Q: How does a binder cover a helical surface where leucines and a tryptophan lie among charged and polar side chains? It has to bury the greasy groups without stranding the polar ones away from water. The target here is a MarR family transcriptional regulator from Hyphomicrobiales.

Target sequence: MPRALDAEWRSLSFSALILRLILDNPLDDETPQSRLKQIGMMSVLYYMHQGNQRLTLTNIIEVTSLTRGGVTETIDRLVNRKILTEAMVKNSLGRGQAREFKIAPDIFKKLRSLQGG

Starting minibinder, 89 residues: MEDEEEEEEEEEDEDEDKIVEKILNLLQEIYEVIVELMRKRKLSEEEIHELFKFFWDIIVGLALKNVDFKDVLKEIEDLIEELKKILRS

Predicted structure:
């Protein structure tokens, strides 16, 4: 069975790109632990994205097993810095609104430029 | 005794932020060293796979789990020193 080295390389490159973006562009009231949580969150979100999972707040909480408050705080920072984009959608039952996110297309553009490195 | 407990709590909080900041900076450096080692073909495919898994496990573990940041910092420091020796060889 061929190795999935290209997929592993892209996953590593994605995490390293996010790490650089967050470290080079700090938000005013961030702590090092807040930055760590954002990097780890994005690594998990990339994994979910590669698995074709929708990035709804409910799915993210379930995958990470973190508190809703902790997930919301970290996600809101990532939306604020434009690494994630957000839309309101109908929930899985179609009866209300749920928060859904996408990894910003600019991030994937930057990631493609790293593929030759 | 109680004074020692109070000092320990305050030092622990400040020490954790400093340790996490060191970890973040070293993770950035480790990625760069891995890229250079790959470019110079100093690692086998198996070694590259194991480094990718280790790097991923550290980032996800640090973010999602209660880990001892001092232990993780030491693991990262040991790894980057090993990789730099390979790069210089």
């Amino acid at each position: 069975m061929p190795r999935a080295l290209d997929a592993e390389w892209r996953s590593l490159s994605f995490s390293a790109l996010i790490l650089r973006l967050i470290l080079d562009n700090p938000l005013d009231d961030e702590t090092p632990q807040s930055r760590l949580k954002q990097i780890g969150m994005m690594s998990v979100l990339y994994y979910m994205h590669q698995g074709n999972q929708r990035l709804t707040l409910t799915n993210i909480i379930e995958v990470t097993s973190l508190t809703r408050g902790g997930v919301t705080e970290t996600i809101d920072r990532l939306v604020n810095r434009k690494i994630l984009t957000e839309a309101m959608v109908k929930n899985s039952l179609g009866r209300g609104q749920a928060r859904e996110f996408k990894i910003a297309p600019d991030i994937f553009k930057k990631l493609r430029s790293l593929q030759g490195g | 005794m109680e004074d020692e407990e109070e000092e320990e709590e305050e030092e622990e909080d400040e020490d954790e932020d400093k340790i996490v900041e060191k970890i973040l900076n070293l993770l950035q450096e480790i990625y760069e060293v891995i890229v250079e080692l790959m470019r110079k073909r100093k690692l086998s495919e198996e070694e590259i796979h194991e480094l990718f898994k280790f790097f991923w496990d550290i980032i996800v573990g640090l973010a999602l789990k209660n880990v001892d940041f001092k232990d993780v910092l030491k693991e990262i420091e040991d790894l980057i020193e090993e990789l730099k020796k390979i790069l210089r060889s």

A: The binder approaches that surface mainly with its second and third helices. Every structure and binding outcome here comes from computation rather than experiment. Each variant is compared with the parent sequence, meaning the best design so far.

Q: Binder Met38, in helix 2, touches target Trp9, while Phe52, in helix 3, meets target Leu5, Glu8, Trp9 and Leu12. Does M38R/F52I cost us anything in binding?

A: No, it is predicted to gain binding, and this becomes the parent sequence. Arg38 still touches target Trp9, Ile52 gives up Leu5, and binder Ile48 now reaches Trp9. A smaller residue at 52 may let the helices settle around the tryptophan, though neither substitution is tested alone.

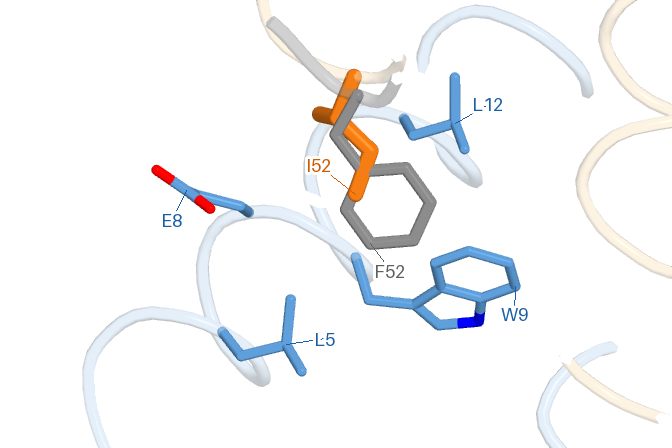
F52I, with the old side chain gray, the new one orange, and target Leu5, Glu8, Trp9 and Leu12 blue. Only one of the repeated predictions is pictured each time, with dashes for its possible hydrogen bonds; the text follows the consensus of the predictions, so the two can differ.

Q: Binder Leu24 sits among target Leu19, Leu23, Pro32 and Leu36, and Glu32 forms a salt bridge with target Arg20. Ile52 lies by target Trp9, and Leu64 by target Thr64 and Leu66. Is L24F/E32D/I52L/L64A a gain-of-affinity change?

A: No, it sharply reduces predicted affinity. No reliable bound arrangement emerges, so the contacts cannot show which substitution is responsible.

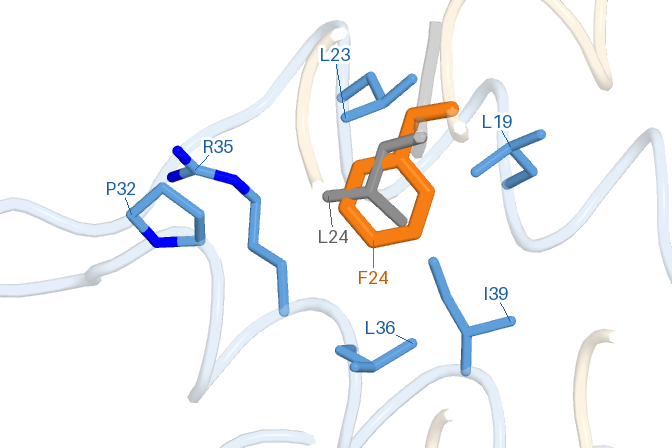
L24F beside target Leu19, Leu23, Pro32 and Leu36.

Q: In helix 3, Glu45 touches target Leu5 and Ile59 touches target Ile39. Is this binder improved by E45L/I59H?

A: It appears not; modelled binding worsens. Both new residues keep the same partners. Polar histidine may suit target Ile39 less well than an aliphatic side chain does, but E45L could also contribute.

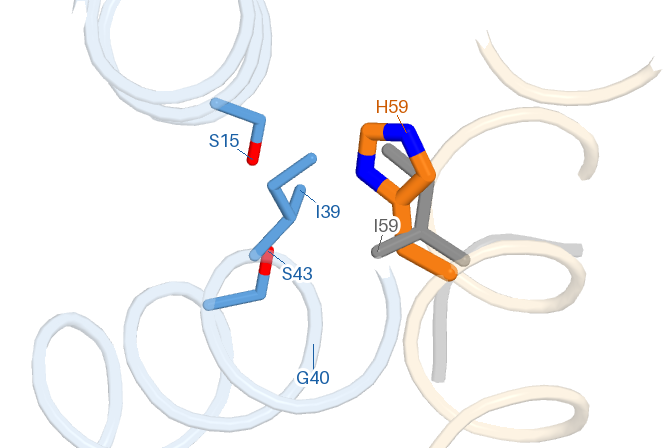
I59H near target Ile39, Gly40 and Ser43.

Q: Binder Val20 meets target Pro32, Gln33 and Leu36, Leu24 occupies its leucine-rich patch, Leu27 grazes target Leu19, and Glu45 touches target Leu5. What is the expected outcome of V20A/L24M/L27A/E45N?

A: Binding is likely impaired relative to the parent sequence. Those contacts persist and Met24 adds target Arg35 and Ile39, but binder Glu16 loses its hydrogen bond to target Gln33. That loss, or looser packing around the alanines, may outweigh methionine's reach.

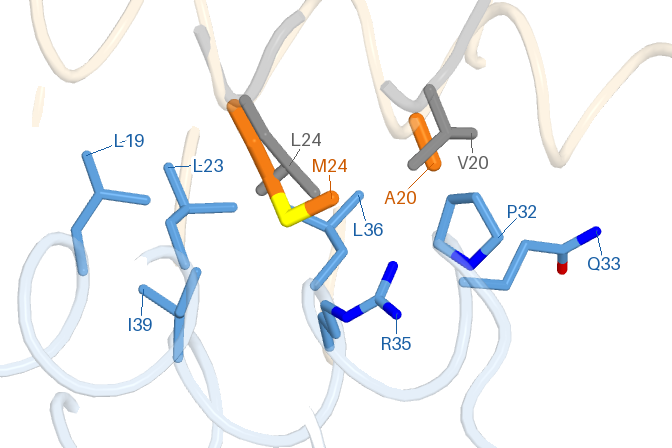
L24M and V20A with target Leu19, Pro32, Gln33 and Leu36.

Q: Binder Asp17 rests against target Pro32 and hydrogen-bonds to Gln33. Does D17N hurt or help?

A: Neither, by prediction, so Asp17 stays. Asn17 keeps the proline contact without the hydrogen bond, and binder Leu64 loses target Thr64. The charge and bond seem to matter little, perhaps because water competes for them.

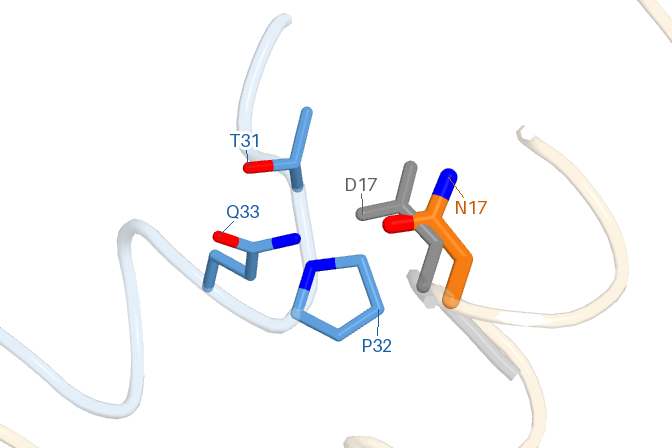
D17N beside target Thr31, Pro32 and Gln33.

Q: Trp56, in binder helix 3, lies against target Ser43 and Tyr47. Does W56I cost us any binding?

A: No, computed binding improves, and Ile56 joins the parent sequence. It keeps target Tyr47 and drops Ser43. The contacts alone do not explain the gain, but a compact hydrophobe may fit between the helices more easily than a broad indole ring.

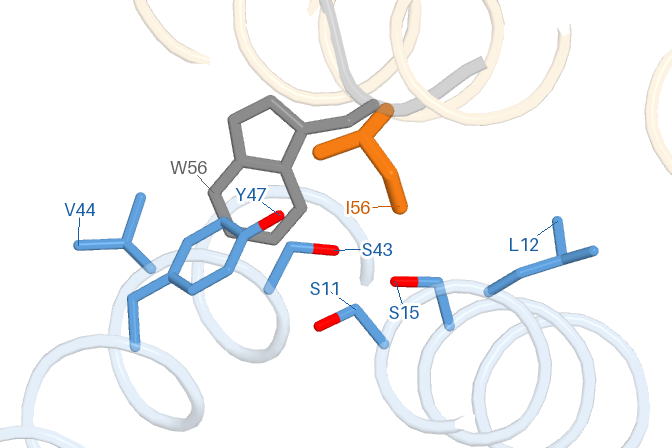
W56I with target Leu12, Ser43, Val44 and Tyr47.

Q: Leu27, in binder helix 2, only brushes target Leu19. Is L27Y a gain-of-affinity substitution?

A: No, predicted affinity falls steeply. Tyr27 engages target Ser15 and Leu19, and contacts appear elsewhere with target Leu12 and Ser13. However, binder Leu24 loses target Leu23, Phe55 loses target Leu12, and His49 loses its hydrogen bond to target Glu8. The large ring probably acts as a wedge, shifting the wider interface.

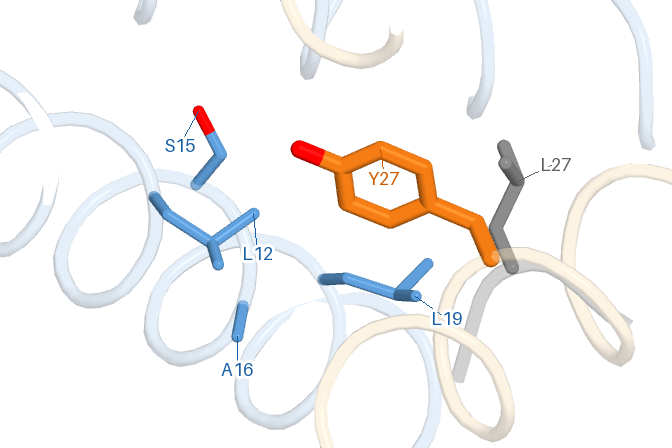
L27Y among target Leu12, Ser15, Ala16 and Leu19.

Q: Binder Ile52 touches target Glu8, Trp9 and Leu12. Is the binder improved by I52L?

A: It appears not; predicted binding worsens although Leu52 has the same partners. Since these side chains are isomers, shape is the likely cause: isoleucine branches nearer the backbone and may fill this space better.

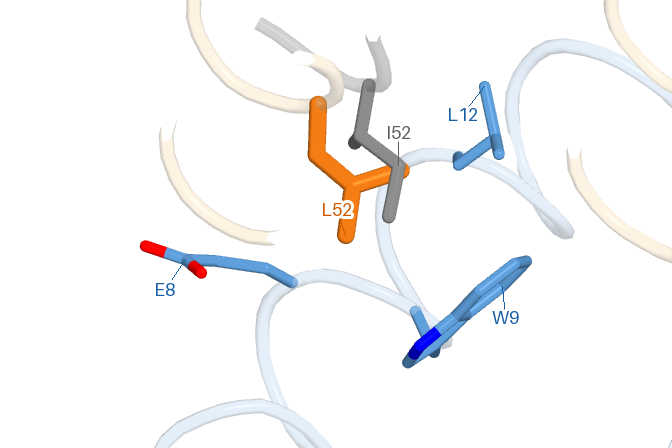
I52L against target Glu8, Trp9 and Leu12.

Q: Binder Leu24 and Leu62 both touch target Leu36. Ala63 meets target Lys37 and Gly40, and Leu64 meets target Thr64 and Leu66. What should we expect from L24Q/L62D/A63L/L64M?

A: Binding is likely to be severely impaired, and the complex cannot be modelled with confidence. Burying an amide and a carboxylate against leucine is costly, and a larger residue at 63 could crowd the target helix, but these remain untested explanations.

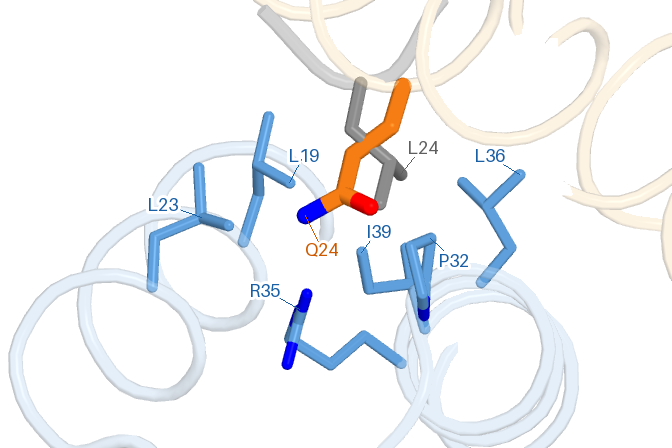
L24Q with target Leu19, Leu23, Pro32 and Leu36.

Q: Along helix 2, Leu24 and Gln28 touch target Leu19, Leu27 skims it, and Arg38 meets target Trp9. Does L24Y/L27I/Q28F/R38L hurt or help?

A: It hurts predicted binding greatly. Yet Tyr24 adds target Arg35 and a hydrogen bond to the Pro32 backbone, Ile27 settles against target Leu19, Phe28 adds target Arg20 and Leu23, and Leu38 keeps the tryptophan. These contacts do not account for the loss, though the added rings may strain the fit.

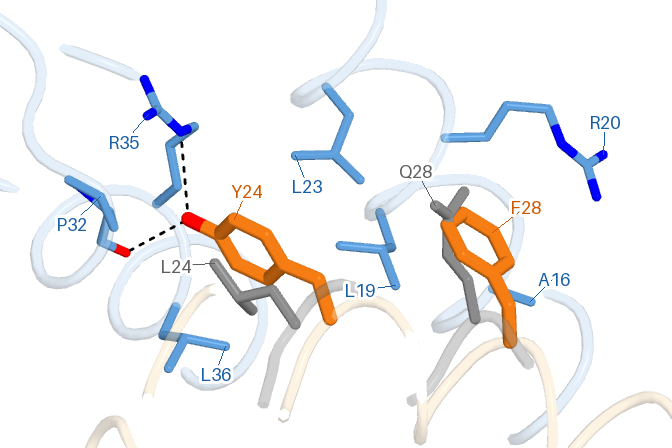
L24Y and Q28F with target Leu19, Arg20, Leu23 and Pro32.

Q: Binder Glu21 touches target Pro32, and Phe55 touches target Leu12. Does E21S/F55L cost us anything?

A: Yes, some predicted binding is lost. Leu55 keeps its partner, but Ser21 hardly reaches the proline. Binder Tyr31 gains a hydrogen bond to target Ser13, and Ile56 reaches target Leu12. These additions may not repay the surface that the smaller side chains leave uncovered.

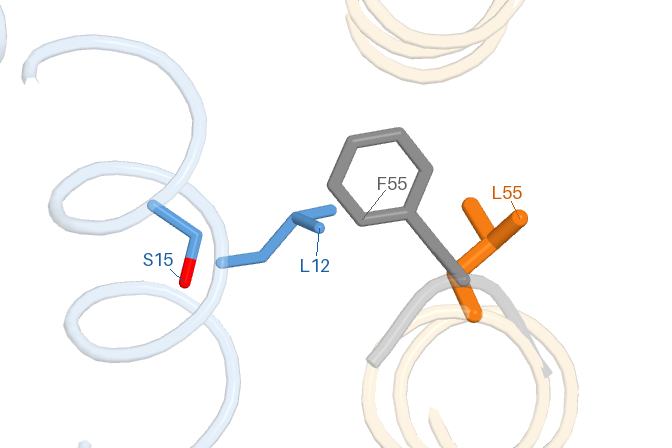
F55L beside target Leu12 and Ser15.

Q: Binder Val20 meets target Pro32, Gln33 and Leu36, while Glu45 now has no steady partner. His49 hydrogen-bonds to target Glu8, and Ala63 touches target Lys37 and Gly40. Is V20H/E45D/H49I/A63G a gain-of-affinity change?

A: Yes, predicted affinity improves, and all four enter the parent sequence. His20 keeps valine's partners, Asp45 touches target Leu5, and Ile49 trades target Glu8 for Ala4 and Leu5. Gly63 makes only glancing contact. Binder Leu24, Ile34 and Ile48 gain contacts, while Leu64 and Phe69 lose some. Better burial of target Leu5 is a plausible reason, but no single substitution can take the credit.

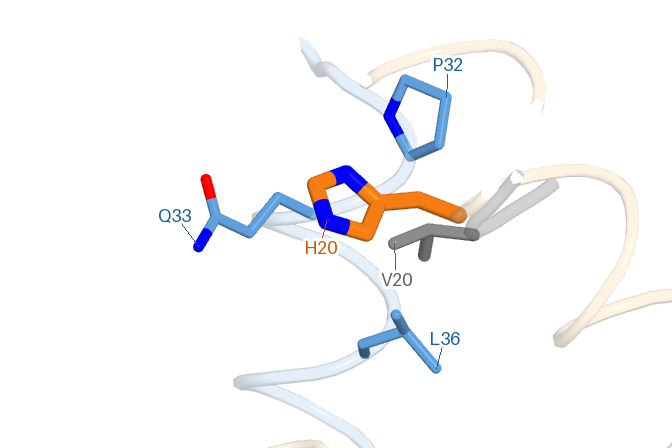
V20H with target Pro32, Gln33 and Leu36.

Q: Binder Glu21 lies against target Pro32, and Tyr31 covers target Leu12 and Ala16. Is the binder improved by E21D/Y31L?

A: It appears not; computed binding worsens. The partners are unchanged, so the cause is unclear, although the shorter side chains may cover them less fully.

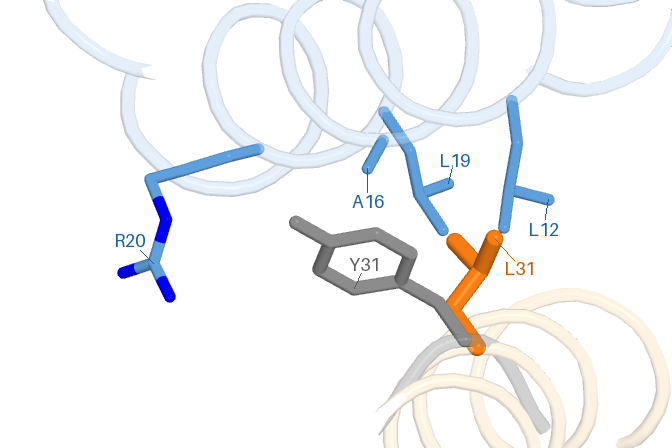
Y31L near target Leu12, Ala16, Leu19 and Arg20.

Q: Binder His20 touches target Pro32, Gln33 and Leu36, and Arg38 now spans target Leu5 and Trp9. What is the expected outcome of H20Q/R38K?

A: Binding is likely comparable, and the parent sequence stays. Gln20 loses target Pro32 but hydrogen-bonds to the Gln33 backbone, perhaps an even trade. Lys38 keeps arginine's partners, plausibly because it offers a similar aliphatic stem.

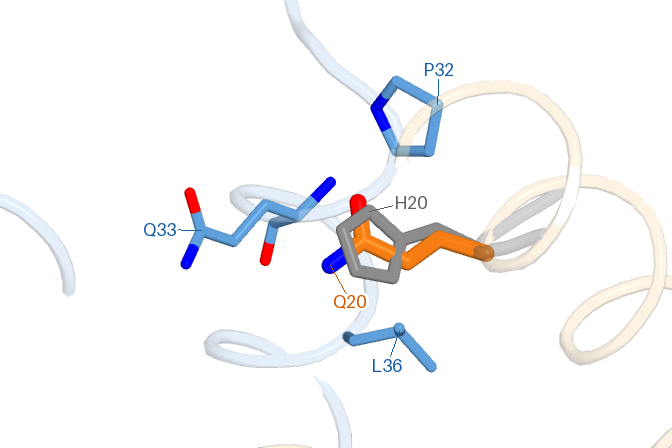
H20Q with target Pro32, Gln33 and Leu36.

Q: Ile48, in binder helix 3, also touches target Leu5 and Trp9. Does I48L hurt or help?

A: Neither, in the predictions, and Ile48 is retained. Leu48 keeps target Leu5 and loses Trp9, which other binder residues may cover well enough.

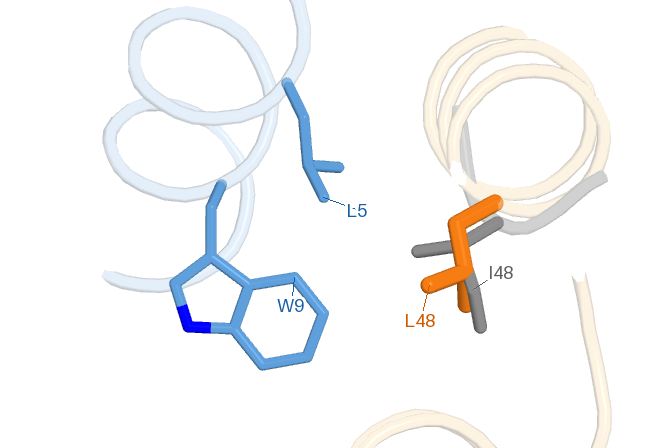
I48L beside target Leu5 and Trp9.

Q: Binder Glu46 has no lasting contact with the target, while Ile52 meets target Glu8, Trp9 and Leu12. Does E46L/I52L cost us any binding?

A: Yes, modelled binding weakens. Leu46 finds no steady partner and Leu52 keeps the same ones. Because I52L was unfavorable alone, it is the likelier cause.

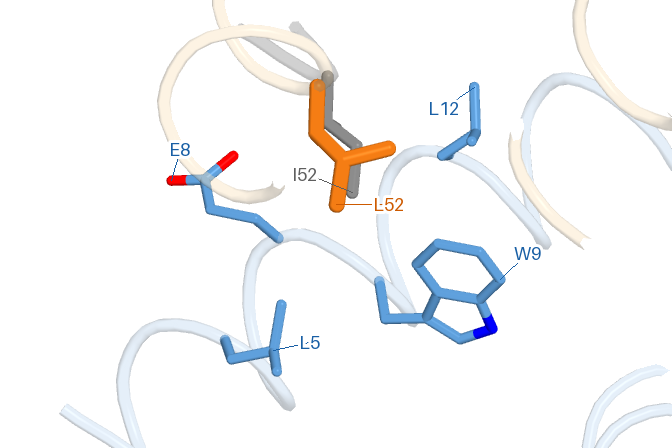
I52L with target Leu5, Glu8, Trp9 and Leu12.

Q: Which design comes out best overall?

A: The one carrying V20H/M38R/E45D/H49I/F52I/W56I/A63G. It is predicted to bind far better than the start, with a confidently modelled interface.

Its sequence: MEDEEEEEEEEEDEDEDKIHEKILNLLQEIYEVIVELRRKRKLSDEEIIELIKFFIDIIVGLGLKNVDFKDVLKEIEDLIEELKKILRS

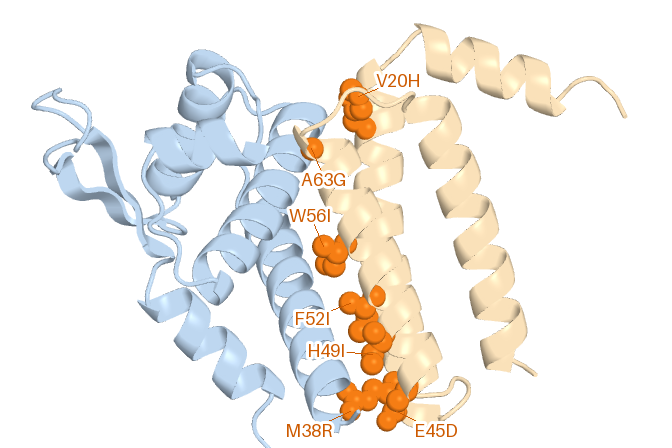
The final complex, with the target pale blue, the binder pale orange, and side chains that differ from the start as orange spheres.

Q: What does this target want from a binder?

A: The predictions favor closely fitted hydrophobic side chains along two helices. Around target Leu5, Trp9 and Leu12, they favor isoleucine over leucine at binder position 52, while accepting either at 48 and apparently arginine or lysine at 38. Binder Ile49, Tyr31 and Phe55 also belong to the favored arrangement, though their support comes from combined substitutions. Against target Tyr47, isoleucine is preferred to tryptophan at 56.

Around target Pro32, Leu36 and Ile39, the best design keeps aliphatic Leu24, Ile59 and Leu62, along with Glu21, while position 20 accommodates polar histidine or glutamine. Every variant replacing Leu24 fares worse, although each carries other substitutions too. The predictions argue against tyrosine at 27 and, less directly, against aromatic rings at 24 and 28 or polar groups at 24, 59 and 62. Across this surface, they appear to favor a side chain that fits over one that simply touches more.